The target was the protein-export protein SecB from Marinobacter nauticus.

Target sequence: MAENQQAAGNENQNQPQFALQRIYVKDLSFESPNSPLVFQEQWKPQVNLDLNTSHNKISDNQYEVVLSLTVTAKVGEKVAYIVEIQQGGVFMISGIEGPQLGQMLGAYCPTILFPYAREAIDGIVNKGSFPALMLAPVNFDAIYAQALKRKQEEAAGEAKEEQTH

Starting nanobody (VHH), numbered sequentially along the chain: EVQLVESGGGVVQPGRSLRLSCAASGFTISDYPMHWVRQAPGKGLEWIGNILLFGFTLYNPSLKSLVTISRDDSTNTLYLQMNSLRAEDTAIYYCARAREPFVISMSDIAYWGKGTLVTVSS

Here is the predicted structure of the unmutated complex.
Amino acid sequence: MAENQQAAGNENQNQPQFALQRIYVKDLSFESPNSPLVFQEQWKPQVNLDLNTSHNKISDNQYEVVLSLTVTAKVGEKVAYIVEIQQGGVFMISGIEGPQLGQMLGAYCPTILFPYAREAIDGIVNKGSFPALMLAPVNFDAIYAQALKRKQEEAAGEAKEEQTH
Amino acid sequence: EVQLVESGGGVVQPGRSLRLSCAASGFTISDYPMHWVRQAPGKGLEWIGNILLFGFTLYNPSLKSLVTISRDDSTNTLYLQMNSLRAEDTAIYYCARAREPFVISMSDIAYWGKGTLVTVSS
């Protein structure tokens, strides 16, 4: 045990490091444009979730990751509410680069932030006098993979378009 | 109380594939980063990769295309799939658990299995 730990330290000079340093709401908005008349409707909502993620480097090993969610609930053709949140977090990440860093910033970090954003959304929806919204878990790995594929296809299309000029 | 028991080692021919298993007990495997680490004869420890909370995986860049780490939460078991085995893959393979749920560095490993020997004979 001790020998393995000592050898591990010697072999792992570029070890990956990760820490969540701060979680915060950057922006939160709520609209209930058809209250109070919407409360007369049978509550069978159609819920739409728009999701976006972004990140920026703050310092050498420090990143802000922002999870942006927009939830629109409709009853029939009436909007019951619109909730927008920007859920931020500051992450220290070192010893990870290239595609793995992209996947951490684009999928792993948003996965950590999502429960906090969900809690904030549920709280404000409750303050609007609407039934609890139980957002399903989100597969950020799949979303990131699709986004990366889309970016690669767009880059190929732009290069092709430039060639035709 | 925390126990990690590796299995699936043995002698294999070059070019073949092998899957190692690690049966975990005393904790829920999905609550902690789980690592695979190997030690070739006369060499230091080499980190292979890990699987983090939510199933996220990280790999040593030099091994990425050759290995896959997975887990089965229903059986509390960690797996290492190794493909296209080479003589230099001969090593003792260790399953390991981190101390902290969100510390991913190999230096945070608190629990080690006893290891399983893989010998790739050319």
């Amino acid at each position: 045990m001790a020998e393995n730990q000592q050898a591990a330290g010697n072999e792992n000079q570029n070890q990956p490091q990760f820490a969540l340093q701060r979680i915060y709401v950057k922006d939160l908005s709520f609209e209930s444009p058809n209250s109070p008349l919407v409360f007369q409707e049978q509550w069978k909502p159609q819920v739409n979730l728009d999701l976006n993620t972004s990140h920026n480097k703050i310092s050498d090993n420090q990143y802000e990751v922002v999870l942006s969610l927009t939830v629109t609930a409709k009853v029939g053709e009436k909007v019951a509410y619109i909730v927008e949140i920007q859920q931020g977090g500051v992450f220290m990440i070192s010893g990870i680069e290239g595609p793995q860093l992209g996947q951490m910033l684009g999928a792993y970090c948003p996965t950590i932030l999502f429960p906090y954003a969900r809690e904030a959304i549920d709280g404000i929806v409750n303050k609007g006098s609407f039934p609890a919204l139980m957002l399903a878990p989100v597969n950020f790995d799949a979303i990131y993979a699709q986004a990366l594929k889309r970016k690669q296809e767009e880059a190929a299309g732009e290069a092709k378009e430039e060639q035709t000029h | 109380e925390v126990q990690l028991v590796e299995s699936g080692g043995g002698v294999v021919q070059p070019g073949r594939s092998l899957r190692l298993s690690c049966a975990a007990s005393g904790f829920t495997i999905s609550d902690y980063p789980m690592h695979w680490v190997r030690q070739a004869p006369g060499k230091g420890l080499e980190w292979i990769g890990n699987i983090l909370l939510f199933g996220f995986t990280l790999y040593n860049p030099s091994l990425k295309s050759l290995v896959t780490i997975s887990r089965d939460d229903s059986t509390n078991t960690l797996y290492l799939q190794m493909n296209s085995l080479r003589a230099e893959d001969t090593a003792i393979y260790y399953c390991a658990r981190a101390r902290e749920p969100f510390v991913i560095s190999m230096s945070d490993i608190a629990y080690w299995g006893k290891g399983t020997l893989v010998t790739v004979s050319s």

All structures were generated by a model, and the effects on binding were predicted from those interfaces rather than measured.

The first variant, F56L in the binder's CDR2, was predicted to impair binding. It exchanged an aromatic ring for a smaller aliphatic side chain. Neither the starting design nor the variant could be placed reliably on SecB, so contacts offered no explanation. The starting design remained the template.

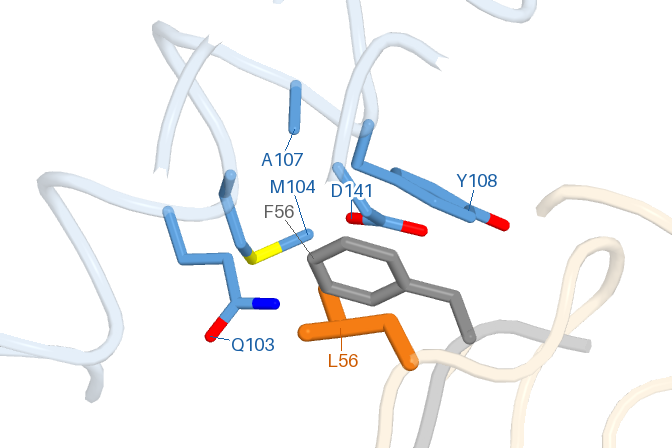
F56L, with the old side chain in gray, the new one in orange, and target residues Q103, M104, A107, Y108 and D141 in blue. Only one of the repeated predictions is pictured each time, with dashes for its possible hydrogen bonds; the description keeps to bonds found in a majority of the models.

For F102S in CDR3, the predicted effect was negative. A large hydrophobic residue became small and polar, but the binding mode was still undefined and no particular contact could be blamed. F102 was kept.

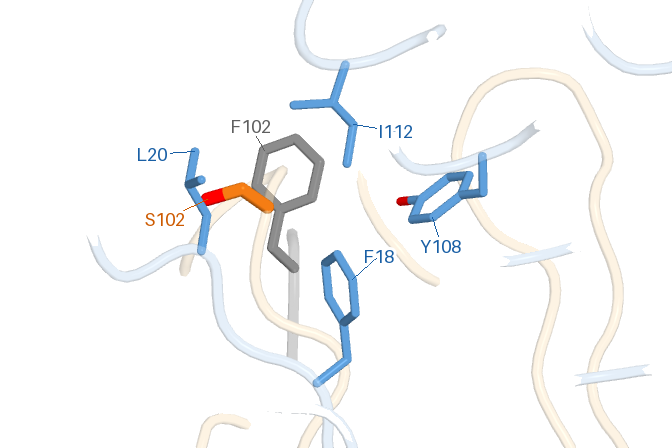
F102S with target residues F18, L20, Y108 and I112.

Y59N in CDR2 left predicted binding about the same. Replacing the phenol with a short amide did not resolve where the binder sat, and the mutation was not carried forward.

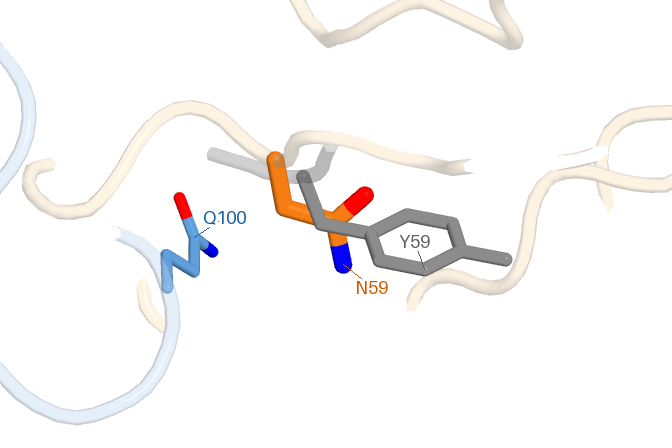
Y59N with target residue Q100.

S107N in CDR3 was predicted to improve binding greatly. The binder now took up a defined position, with CDR2 against helical target residues including M104 and Y108. N107 itself only grazed target N12. Its amide reaches farther than a serine hydroxyl, but so light a contact did not explain so large a gain. This variant became the template.

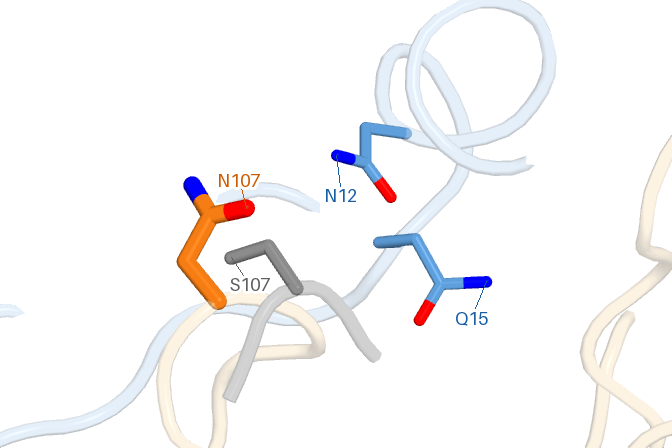
S107N with target residues N12 and Q15.

On that template, F56Y had a negative predicted effect. F56 had rested against target Q103, A107, Y108 and D141. The tyrosine lost the Q103 contact but hydrogen-bonded to T111, D141 and the A107 backbone, while binder L45 and N107 gained hydrogen bonds to target G9 and Q6, respectively. The new bonds may not have repaid the cost of stripping water from the hydroxyl. F56 stayed.

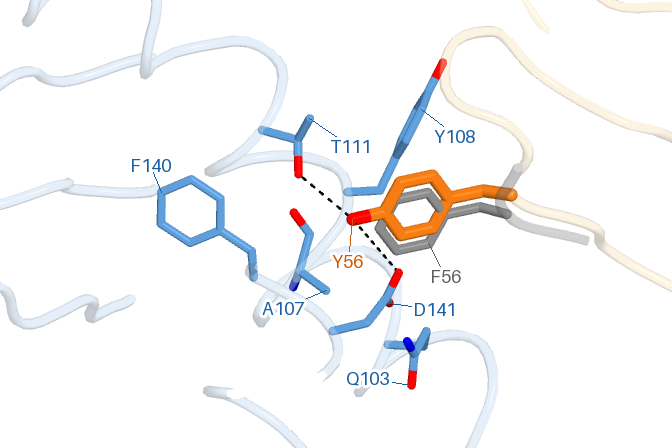
F56Y with target residues Q103, A107, Y108, T111, F140 and D141.

F54T in CDR2 was predicted to impair binding severely. The phenyl ring had covered Y108, T111 and I112 on the target's helical surface, and with threonine the binder no longer docked reliably. A short, partly polar side chain probably could not span this largely hydrophobic patch. The mutation was dropped.

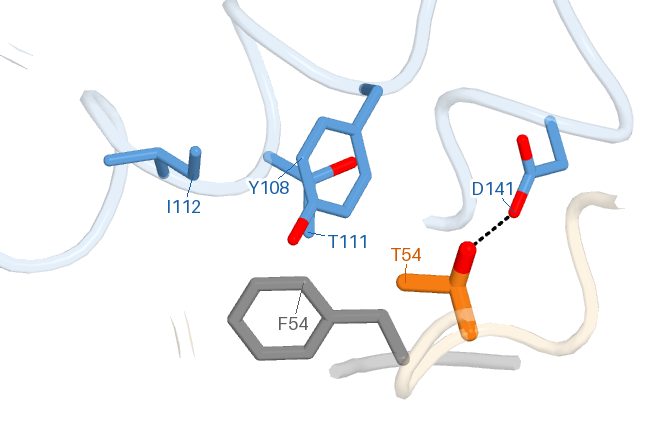
F54T with target residues Y108, T111, I112 and D141.

The predicted effect of L52I, also in CDR2, was strongly negative. L52 had lain against target M104 and Y108, whereas the variant had no dependable placement. Isoleucine is the same size but branches closer to the backbone, which suggested that shape mattered here as well as hydrophobicity. L52 was retained.

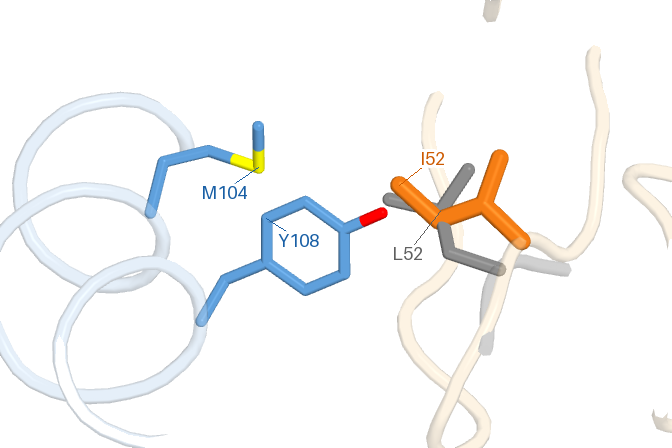
L52I with target residues M104 and Y108.

L58I made the same exchange farther along CDR2 and was predicted to impair binding greatly. The leucine had fitted against target loop residue I96 and helical Q100 and M104. With isoleucine the binding mode became uncertain, possibly because branching at the beta carbon spoiled that fit. The template was unchanged.

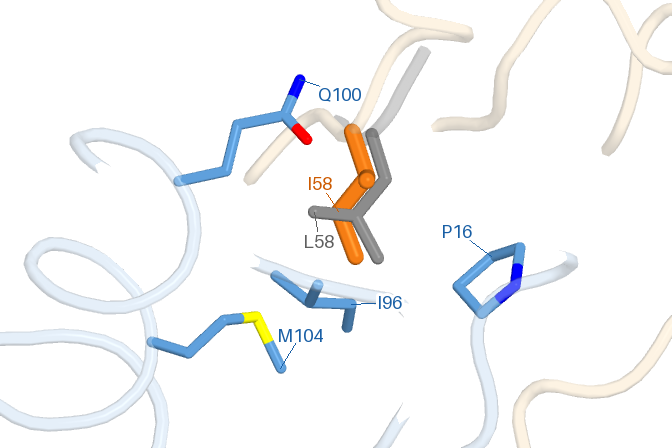
L58I with target residues P16, I96, Q100 and M104.

In CDR3, N107L had a negative predicted effect. The nonpolar leucine brushed target A8 instead of N12, and the binder shifted. Binder N60 gained a hydrogen bond to target N14, but F54 lost target I112, and F56 lost target Q103 and D141. The cost seemed to lie in loosened CDR2 packing, away from the mutation. N107 was kept.

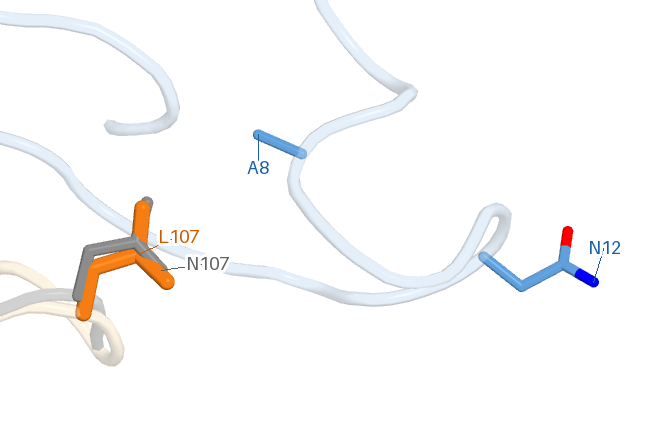
N107L with target residues A8 and N12.

L58M was predicted to impair binding. The longer, flexible methionine still met target I96, Q100 and M104 and also reached P16, and binder Q39 and L45 gained contacts near the target's N-terminus. However, binder F54 lost target I112, the binder's Y59 backbone lost its hydrogen bond to Q100, and binder E46 approached the like-charged target E11. These costs plausibly outweighed the gains, and L58 stayed.

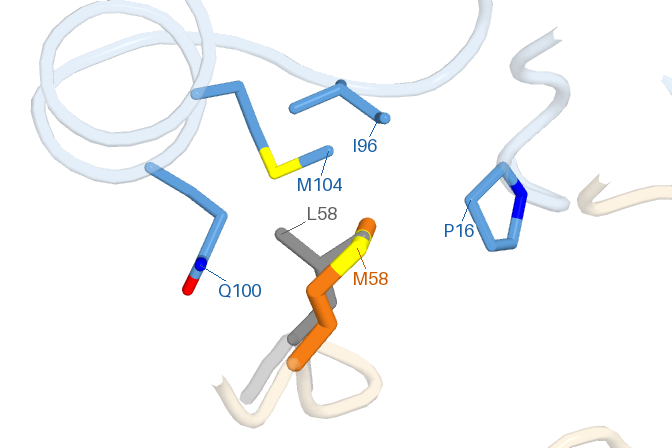
L58M with target residues P16, I96, Q100 and M104.

With F102T, the predicted effect was large and negative. In the template this CDR3 ring leaned on target I112, while the variant found no well-defined position. Threonine was probably too small and polar to replace that packing, in keeping with the earlier serine result. It was discarded.

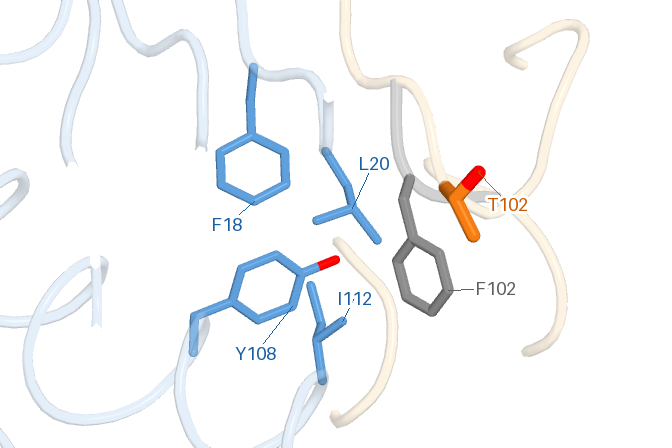
F102T with target residues F18, L20, Y108 and I112.

F102W enlarged the ring and was predicted to impair binding severely. Phenylalanine had fitted against target I112, but tryptophan gave no reliable complex. Aromatic character alone was apparently insufficient, and the indole may have been too bulky. The template kept F102.

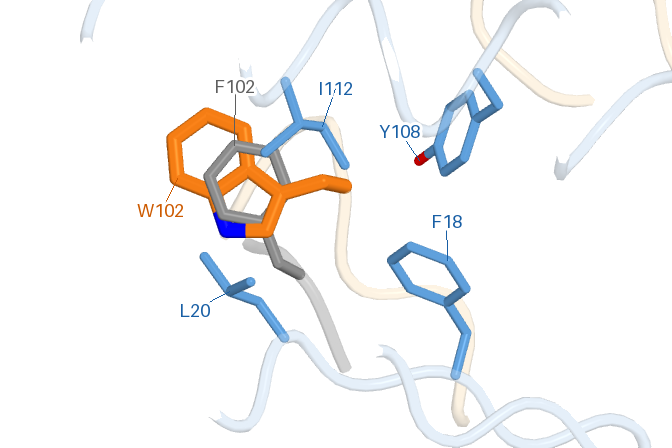
F102W with target residues F18, L20, Y108 and I112.

Back in CDR2, F54H had a strongly negative predicted effect. It put a smaller, more polar ring where phenylalanine had met target Y108, T111 and I112, and the binder's placement became uncertain. Together with F54T, this pointed to a need for a broad nonpolar face. F54 was retained.

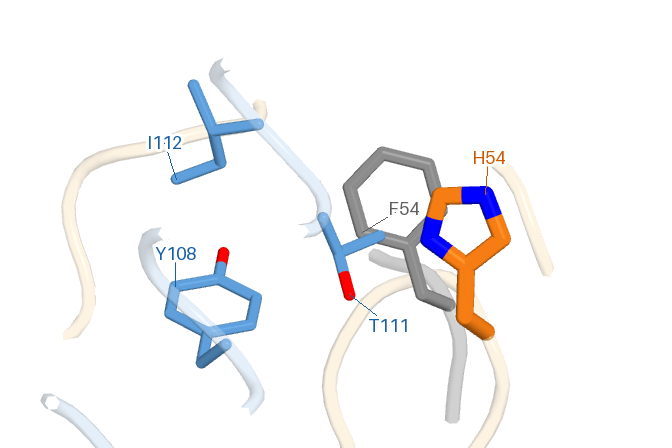
F54H with target residues Y108, T111 and I112.

F56V was predicted to impair binding greatly. No trustworthy docking remained, and valine was probably too short to cover target Q103, A107, Y108 and D141 as the ring had. Phenylalanine stayed, having been favored over leucine, tyrosine and valine.

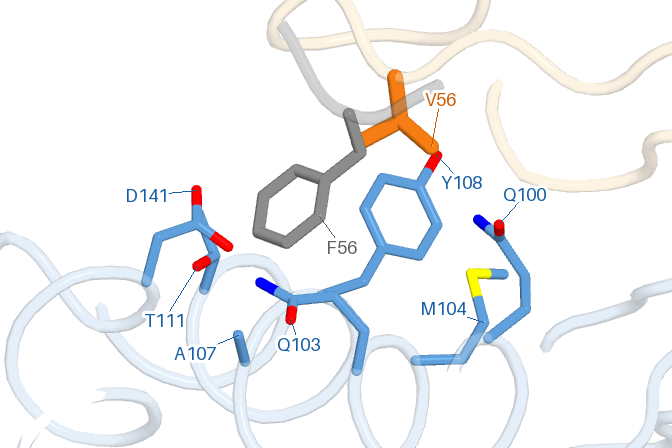
F56V with target residues Q100, Q103, M104, A107, Y108, T111 and D141.

For F102Y, the predicted effect was positive. Tyrosine preserved the contact with target I112 and added both packing and a backbone-to-backbone hydrogen bond with L20, on a target strand. That bond did not involve the new hydroxyl. A ring close to phenylalanine in size may have kept the fit while letting CDR3 settle against the strand. The variant, now F102Y/S107N, became the template.

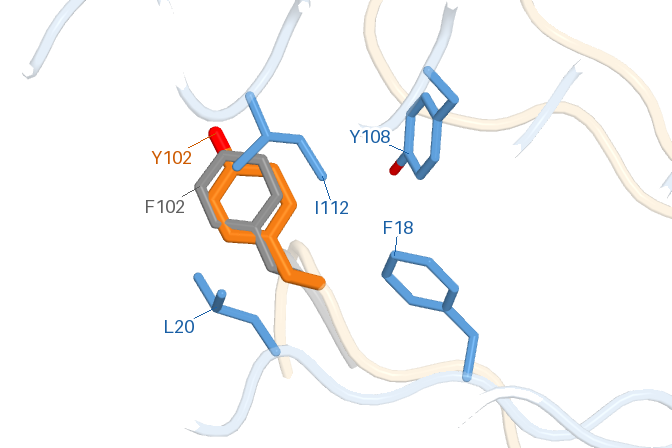
F102Y with target residues F18, L20, Y108 and I112.

N107S restored the starting residue and was predicted to impair binding. N107 only skimmed target A8 in this template, and serine had no persistent partner. Binder L45 gained contacts with target A8, G9 and N12, but F54 lost target I112 and Y102 lost its backbone bond to target L20. Asparagine therefore seemed to support the interface indirectly, and it was kept.

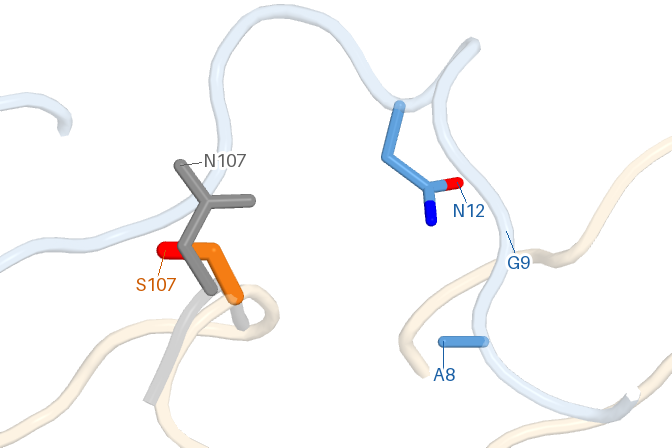
N107S with target residues A8, G9 and N12.

The predicted effect of I104M in CDR3 was roughly neutral. Like isoleucine, methionine lay against target P16 and F18 and paired its backbone with that of F18, and it also reached Q17. The binder shifted, bringing its V103 onto target A19 while L52 lost target M104 and L58 lost target I96. Gains along the strand appeared to cancel losses at CDR2, and I104 stayed.

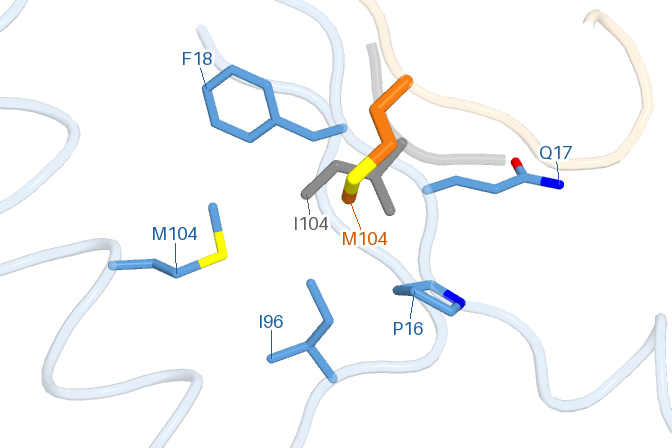
Binder mutation I104M with target residues P16, Q17, F18, I96 and M104.

M106L in CDR3 was predicted to improve binding slightly. Both side chains rested on target loop residue Q15, so the contacts did not explain the difference, although the less flexible leucine may cost less to hold in place. The mutation was carried forward.

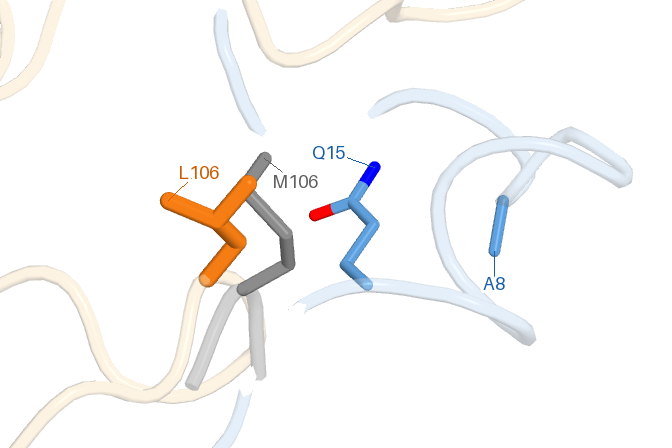
M106L with target residues A8 and Q15.

The best design overall was F102Y/M106L/S107N, with a confidently modelled interface and far better predicted binding than the start.

Final sequence: EVQLVESGGGVVQPGRSLRLSCAASGFTISDYPMHWVRQAPGKGLEWIGNILLFGFTLYNPSLKSLVTISRDDSTNTLYLQMNSLRAEDTAIYYCARAREPYVISLNDIAYWGKGTLVTVSS

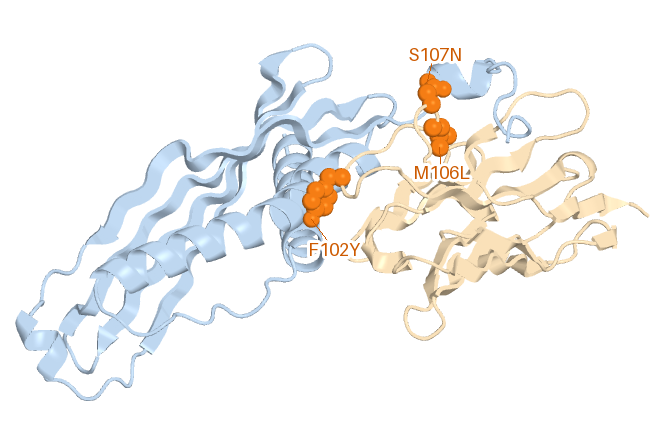
The final complex, with the target in pale blue, the binder in pale orange, and the side chains changed by F102Y/M106L/S107N as orange spheres.

The predictions favored a binder that covered SecB's helical patch with closely fitted hydrophobic CDR2 residues. That meant leucine at 52 against target M104 and Y108, and at 58 against target I96, Q100 and M104. It also meant phenylalanine at 54 over target Y108, T111 and I112, and at 56 over target Q103, A107, Y108 and D141. A hydrogen bond from the binder's Y59 backbone to target Q100 and packing of framework W47 against target P16 supported these contacts.

In CDR3, the predictions favored packing combined with backbone pairing along the target strand: tyrosine at 102 against target L20 and I112, and isoleucine or methionine at 104 against target P16 and F18. Leucine was slightly preferred at 106, and asparagine was preferred to serine or leucine at 107 despite little direct contact. The changes to avoid were smaller or more polar residues at 54 and 56, isoleucine at 52 or 58, methionine at 58, and small polar residues or tryptophan at 102. Extra contacts brought no predicted benefit when they came at the expense of CDR2 packing.